# Tuning an antibody against a head-tail adaptor protein

The target, a head-tail adaptor protein from Alphaproteobacteria: MIGALRHKIELLTPERTEDEAGGASIAYMPGPELWADVERLSSTRDFAGDRENRLKRIAATIRFRADIALGTRLVFAGETYETVSIESGDGREKRLTLICEEILS

The starting antibody Fv: VH: QVQLQQSGPGLVKPSGTLSLTCAVSGASIISSRYWSWVRQSPGRGLEWIGGILQSTIPFYSPSLKSRVTMSVDQPKNQFSLHLTSVTAADTAVYYCARLESQKYYWGQGTLVTVSS VL: DIQLTQSPSSLSVSVGDRVTITCRASQAISDMFAWYQQKPGKAPKLLLYAVSSLHSGVPSRFSGSGSGTDFTLTISSLQPEDFATYYCQHFGLPTFFGGGTKVEIK

Here is the predicted structure of the unmutated complex.
Amino acid sequence: MIGALRHKIELLTPERTEDEAGGASIAYMPGPELWADVERLSSTRDFAGDRENRLKRIAATIRFRADIALGTRLVFAGETYETVSIESGDGREKRLTLICEEILS
Amino acid sequence: QVQLQQSGPGLVKPSGTLSLTCAVSGASIISSRYWSWVRQSPGRGLEWIGGILQSTIPFYSPSLKSRVTMSVDQPKNQFSLHLTSVTAADTAVYYCARLESQKYYWGQGTLVTVSS
Amino acid sequence: DIQLTQSPSSLSVSVGDRVTITCRASQAISDMFAWYQQKPGKAPKLLLYAVSSLHSGVPSRFSGSGSGTDFTLTISSLQPEDFATYYCQHFGLPTFFGGGTKVEIK
């Protein structure tokens, strides 16, 4: 039995744009909504005295898509994440697991 | 459900400023990532004017960039358009819109006529 | 700079006809692509998004296809309520619309 993709995520679509100084920048537009299996992972800790870690991490498993790459951004439960590694699924079902870290906006 | 209600004057004098407001109900305006204005005229059809990403980052059509500003008023839950130095060529039906999951959701439209 | 060219600009057709409208982009574009139906005095109504995905409540006689530069809207058997103007859209930064295709009764 293949695991159910029971969560919703929204991919963000990068759009290359030109800022007022003539440099390039990336705007992240709303993209497609996908079904995913999302697992929350251990948070990345940032120790500065007694501060608590604020960076959440998730593993989002989706059906294969050719447009997924390192740096792919997505929204899950109202929070924005960036893909830091990609793991391929088994050969019976084309799936990708995106290991993502929260982007604080 | 999210509803968009447009308001603003339907008549603007040449060289004046066209000002329209899109009031959002049923959700906070910041819950949608992208808000846009589009206009439609017989001579140019549908034309994207611009939009605001994440309530703060504006993008404007190159042909209108020097005359247009857009803003989000979060306390009032409103998205606004200002177009300066208008001429008869700016006479059009103006629509506000939001983009969610690759779908544009449109307001009801406001006819603005530029005439003396 | 992307331009969308719709063809034809108008059609004169009968109820029951198969209608095909094309939209050509000046350069390859992504699936941020939609089709709209518009009747006089009304806002554009979404038919298809992501090239081929049918919006809720839109009849199955409407279908979309294409990739790269060539995109097609098909109405498999035209109904009386389908006489309208149809527009394609690519919604990037900037966003572009096609010039429209008016579908009229013959």

The site lies mainly on the target's strands. H: and L: mark the antibody's heavy and light chains, each numbered sequentially, and unprefixed residues are the target's. At the start, the heavy-chain loops cover A27 through P32, along with L12 and T17, while L:L93 meets E15, T17 and M29.

Every structure and binding outcome here is computed, not measured. Each mutant is compared with the parent sequence, meaning the best design so far.

## H:L53F

Does the H:L53F mutant retain less affinity than the parent sequence?

Prediction: Yes, far less. The leucine in CDR-H2 rests against A27, Y28 and M29. With phenylalanine, no reliable bound arrangement emerges. The ring is also hydrophobic, but may be too bulky or rigid here.

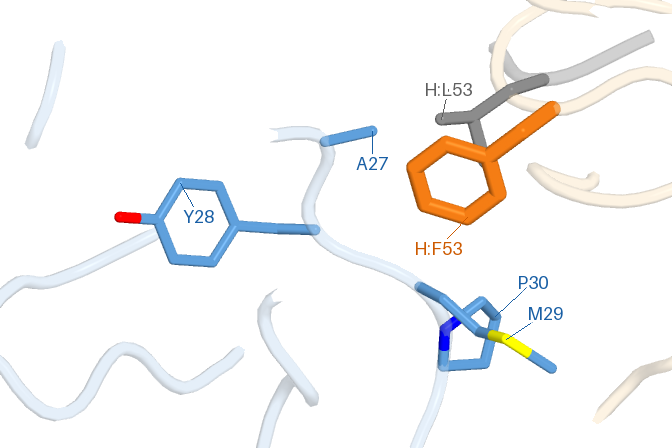
H:L53F beside A27, Y28, M29 and P30, with the old side chain gray, the new one orange and target residues blue. Each close-up shows one of several predicted models, with close polar atoms joined by dashes; the text follows the consensus of the predictions, so the two can differ.

## L:D31E

What's the binding verdict on L:D31E?

Prediction: Indifferent, with no real change. Neither acid makes lasting contact with the target from this CDR-L1 position, so the extra length seems to go unused. Neighboring L:M32 picks up M29, but the mutation is not kept.

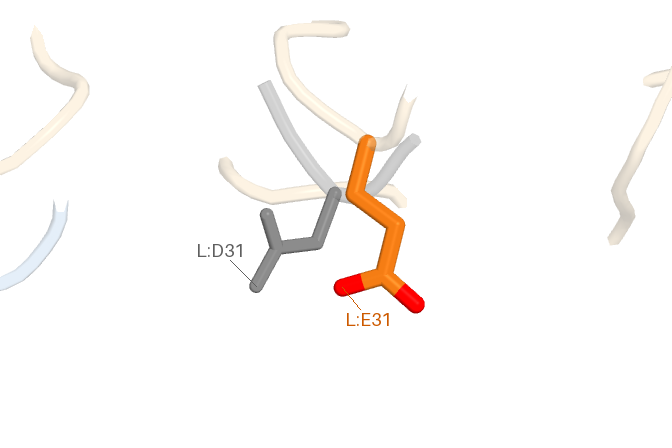
L:D31E, with no target residue near enough to draw.

## H:S101Y

Is binding better after H:S101Y, or not?

Prediction: Not. It's much worse. This CDR-H3 serine only grazes E10, P30, G31 and E33, and the tyrosine mutant cannot be placed on the target with confidence. Light contact need not mean spare room, and a large ring probably crowds the interface.

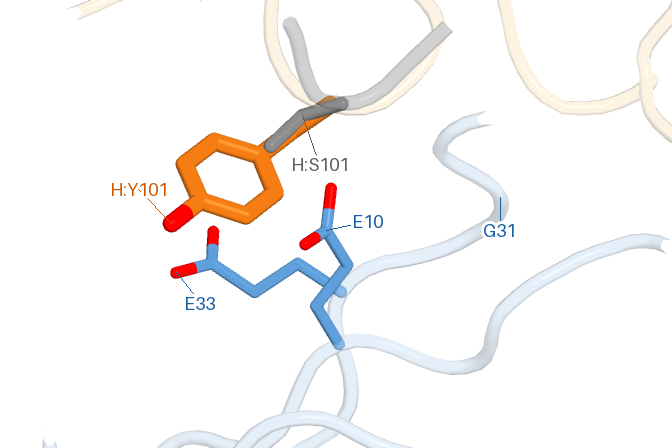
H:S101Y near E10, G31 and E33.

## L:M32N

Does L:M32N leave less affinity than the parent sequence has?

Prediction: No, about the same. The CDR-L1 methionine only brushes T13 and E15. Asparagine packs against T13 and hydrogen-bonds to E15, as L:S30 now does too. However, H:L53 loses M29 and L:L93 loses T17. Gains and losses may cancel, and methionine stays.

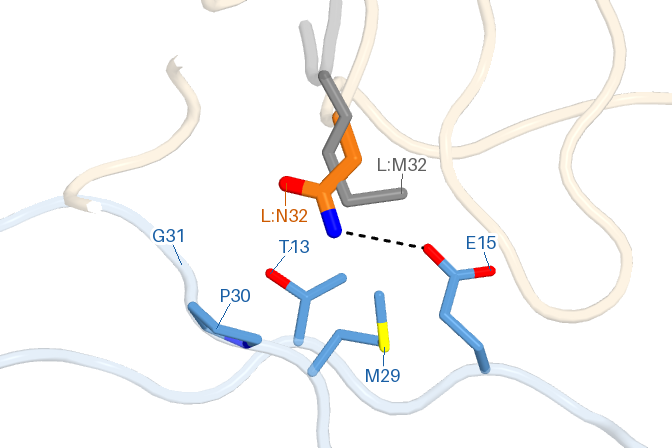
L:M32N with T13, E15, M29, P30 and G31.

## H:Q102W

How does H:Q102W fare for binding?

Prediction: Unfavorably, with weaker binding. Glutamine in CDR-H3 lies against G31 and P32. Tryptophan keeps both, packs against T13, and hydrogen-bonds to T13 and the P30 backbone. These richer contacts do not explain the decline.

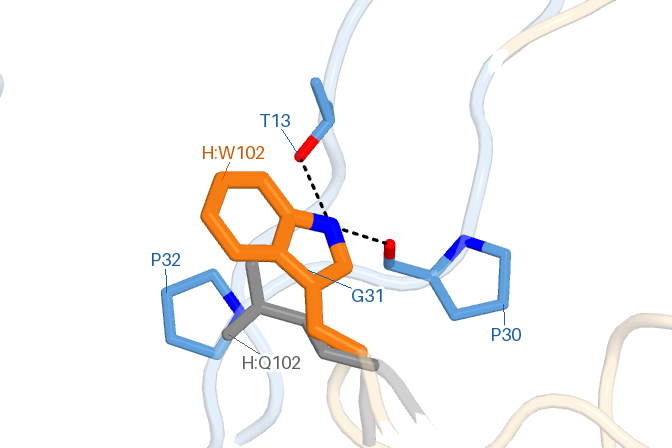
H:Q102W among T13, P30, G31 and P32.

## L:G92R

Is binding better after L:G92R, or not?

Prediction: Better, yes. Glycine in CDR-L3 hardly reaches E15, whereas arginine forms a salt bridge with it and lies against T13. A long, positive side chain beside an acid plausibly drives the gain.

The interface also shifts. H:Q54 takes over from H:R33 in hydrogen-bonding to the Y28 backbone, and H:I57 settles onto T17 and A27, while H:Q102 loses G31 and L:L93 loses T17. This mutant becomes the parent sequence.

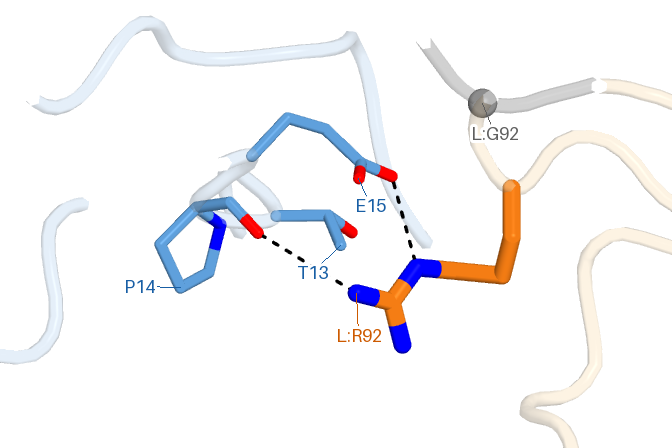
L:G92R beside T13, P14 and E15.

## H:L53A

Does the H:L53A mutant hold less affinity than the parent sequence?

Prediction: Yes, much less. Leucine spans A27, Y28 and M29, but alanine scarcely reaches A27. H:I57 also loses T17, and a salt bridge that the current parent makes between L:D31 and the target's loop residue R65 disappears. Since shrinking and enlarging both hurt, close fit appears to matter.

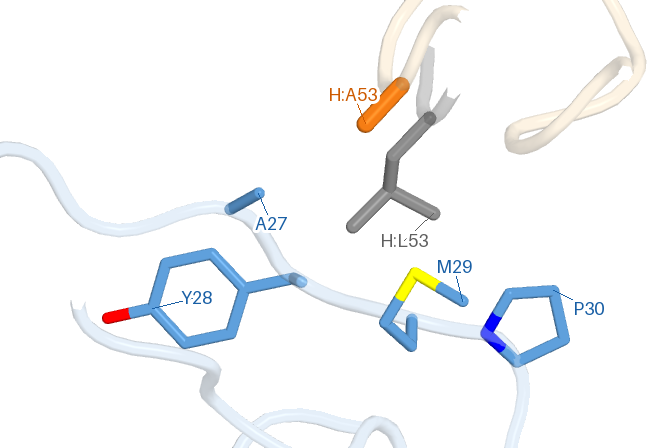
H:L53A facing A27, Y28, M29 and P30.

## L:M32N with L:G92R in place

What's the binding verdict on L:M32N in this background?

Prediction: Unfavorable, with far weaker binding. Methionine now packs against G31 and P32, and asparagine trades that for a hydrogen bond to T13. Some starting contacts return and L:R92 packs against E15, but H:Q54 loses Y28 and H:I57 loses T17 and A27. The once harmless mutation probably hurts because methionine now has a surface to cover.

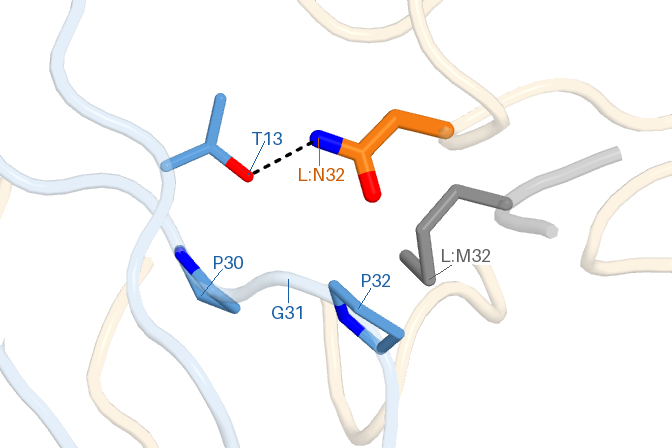
L:M32N near T13, P30, G31 and P32.

## H:L53E

Does binding improve with H:L53E, or not?

Prediction: Not. It's far worse. No dependable complex is modelled once glutamate replaces the leucine lying on A27, Y28 and M29. Burying a charge against this largely nonpolar patch is likely costly. With the phenylalanine and alanine results, this suggests that both shape and hydrophobicity count.

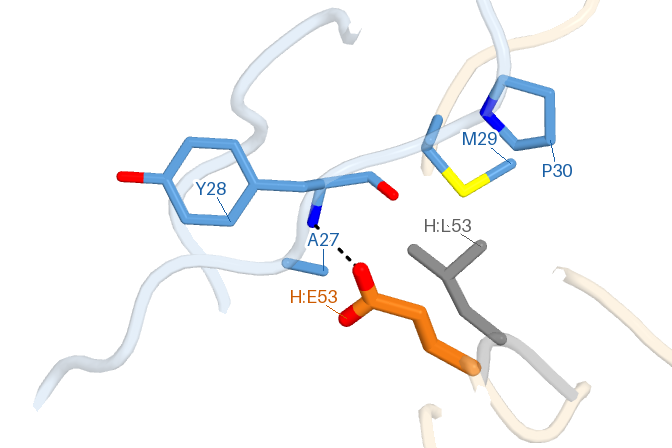
H:L53E alongside A27, Y28, M29 and P30.

## H:L99K

Does H:L99K retain less affinity than the parent sequence?

Prediction: Yes, far less. This CDR-H3 leucine sits on the P30 ring. Lysine instead packs against M29 and hydrogen-bonds to the P30 backbone, and H:S101 bonds to the G31 backbone. Meanwhile, H:Q102 loses the packing and backbone hydrogen bond it has with E33 in this parent, and L:R92 loses T13. The new bonds probably cannot repay lost packing and a charge in nonpolar surroundings.

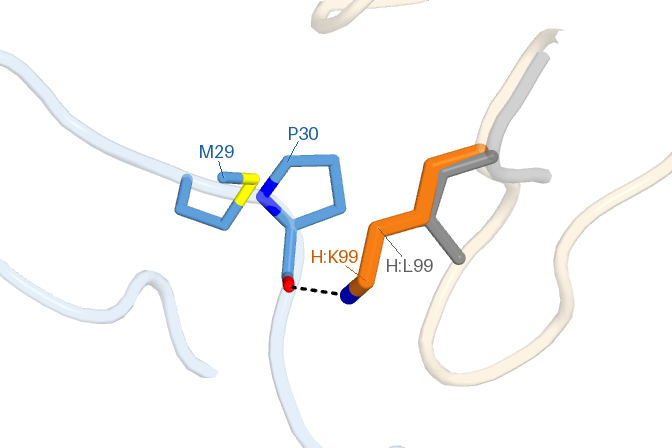
H:L99K next to M29 and P30.

## L:D31E with L:G92R in place

What's the verdict on binding for L:D31E now?

Prediction: Favorable, with stronger binding. Aspartate already pairs with R65 in this parent. Glutamate preserves the salt bridge and also packs against P32, presumably thanks to its extra methylene. The same mutation did nothing when this position lacked a steady partner. It now joins L:G92R in the parent sequence.

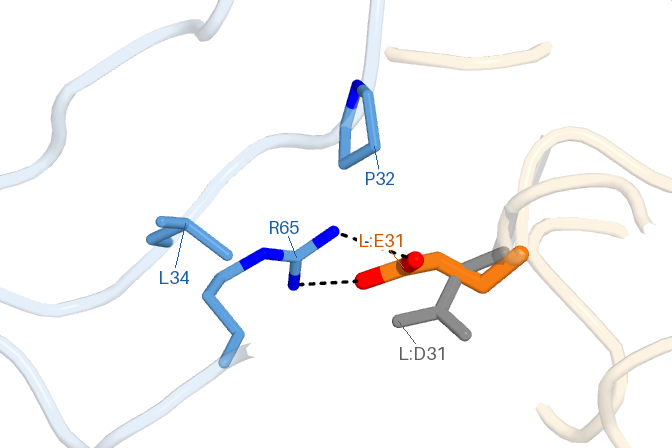
L:D31E with P32, L34 and R65.

## L:L93R

Is binding better after L:L93R, or not?

Prediction: Not. It's much worse. This CDR-L3 leucine packs against E15 and M29, and its backbone hydrogen-bonds to E15. Arginine keeps the packing but exchanges that bond for a salt bridge to E15. H:R33 gains a salt bridge to E10, yet H:L53 and H:Q54 lose Y28, and H:F59 loses E15. With L:R92 already pairing with E15, another positive charge may add little while unsettling CDR-H2.

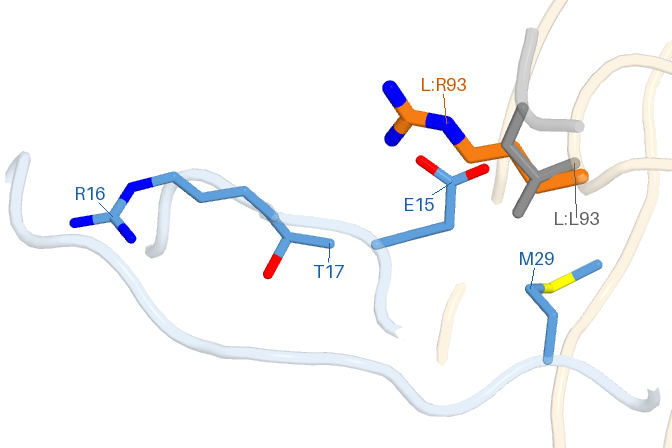
L:L93R near E15, R16, T17 and M29.

## H:Y34I

Does the H:Y34I mutant keep less affinity than the parent sequence?

Prediction: Yes, a great deal less. Tyrosine and isoleucine both pack against M29 and P30 from CDR-H1. The losses lie elsewhere: H:Q54 leaves Y28, H:L99 leaves P30, and H:Q102 stops packing against E33. The aromatic ring may brace the neighboring loops as well as touch the target.

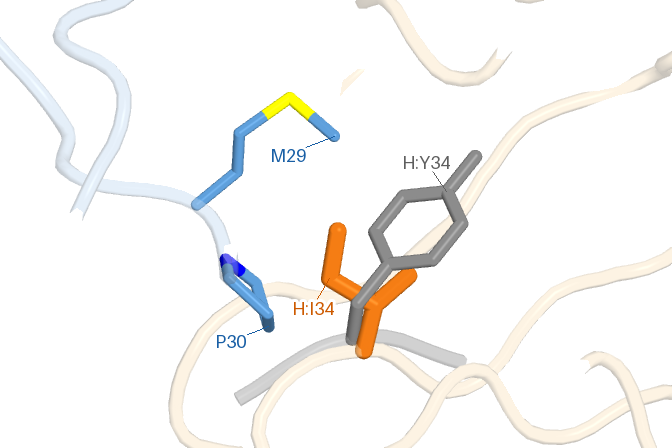
H:Y34I against M29 and P30.

## L:E31R

What's the binding verdict on L:E31R?

Prediction: Unfavorable, with weaker binding. Glutamate pairs with R65 and rests on P32, while arginine holds no lasting target contact. Reversing the charge removes the salt bridge, and repulsion from R65 may turn the side chain away.

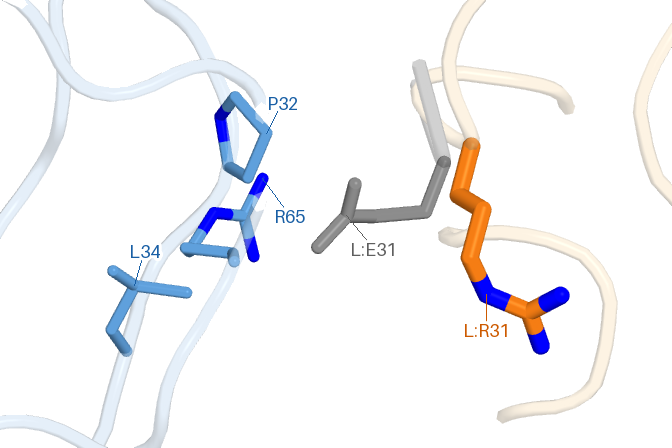
L:E31R near P32, L34 and R65.

## L:E31P

Is binding better with L:E31P, or not?

Prediction: Not. It's far worse. Proline also gives up R65 and P32, having neither glutamate's charge nor its reach. Contacts alone don't show why it costs more than arginine, though its constrained backbone could distort CDR-L1.

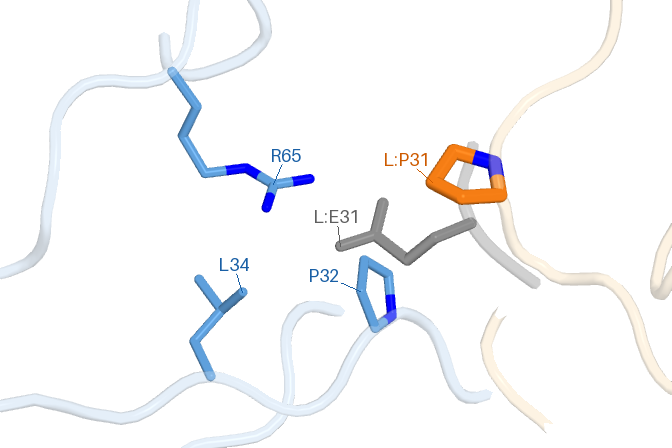
L:E31P with P32, L34 and R65.

## L:M32N with L:G92R+L:D31E in place

Does L:M32N retain less affinity than this parent sequence?

Prediction: Yes, far less. Methionine's packing on G31 and P32 gives way to faint contact with T13, P30, G31 and P32. H:S101 gains E33 and H:Q102 gains G31, but H:Q102 loses its hold on E33. Again, a short polar group seems a poor substitute once methionine is engaged.

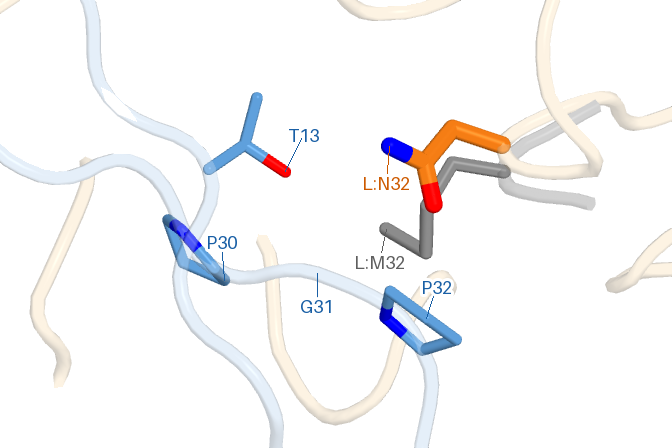
L:M32N among T13, P30, G31 and P32.

## What this target wants

The best design is L:G92R+L:D31E, predicted to bind far better than the start: VH: QVQLQQSGPGLVKPSGTLSLTCAVSGASIISSRYWSWVRQSPGRGLEWIGGILQSTIPFYSPSLKSRVTMSVDQPKNQFSLHLTSVTAADTAVYYCARLESQKYYWGQGTLVTVSS VL: DIQLTQSPSSLSVSVGDRVTITCRASQAISEMFAWYQQKPGKAPKLLLYAVSSLHSGVPSRFSGSGSGTDFTLTISSLQPEDFATYYCQHFRLPTFFGGGTKVEIK

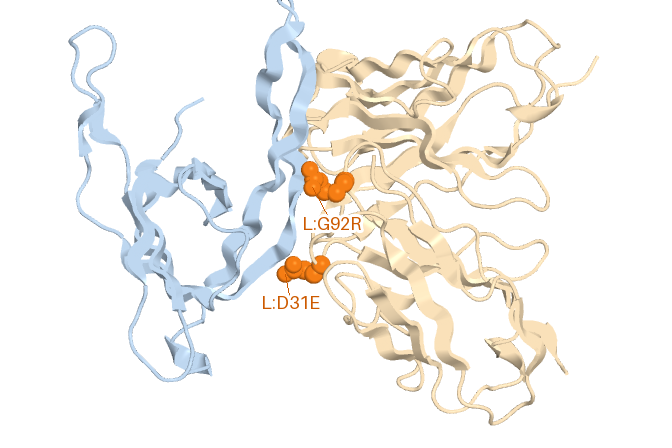
The whole final complex, with the target pale blue, the antibody pale orange and the side chains changed by L:G92R+L:D31E as orange spheres.

The predictions favor a close-fitting, largely hydrophobic cover over A27 through P32. That means leucine at H:53 on A27, Y28 and M29, an aromatic tyrosine at H:34 on M29 and P30, leucine at H:99 on P30, and methionine at L:32 on G31 and P32. Leucine at L:93 adds packing on M29 and a backbone hydrogen bond to E15.

Around this core, they favor long side chains with complementary charges: arginine at L:92 for E15, and glutamate at L:31 for R65. The glutamate's advantage over aspartate appears only with L:R92 present, so a neutral mutation can be worth revisiting after the interface shifts.

H:Q102 and H:Q54 hydrogen-bond to the target's backbone at E33 and Y28, respectively. H:R33 engages L12, P30 and T80, and H:I57 and H:F59 cover T17. Of these positions, only H:102 is tested by mutation.

The predictions disfavor large rings at H:53, H:101 and H:102, shrinking H:53, H:34 or the engaged L:32, and removing the acid at L:31. They also disfavor charges in place of the interface leucines, even when a new hydrogen bond or salt bridge forms.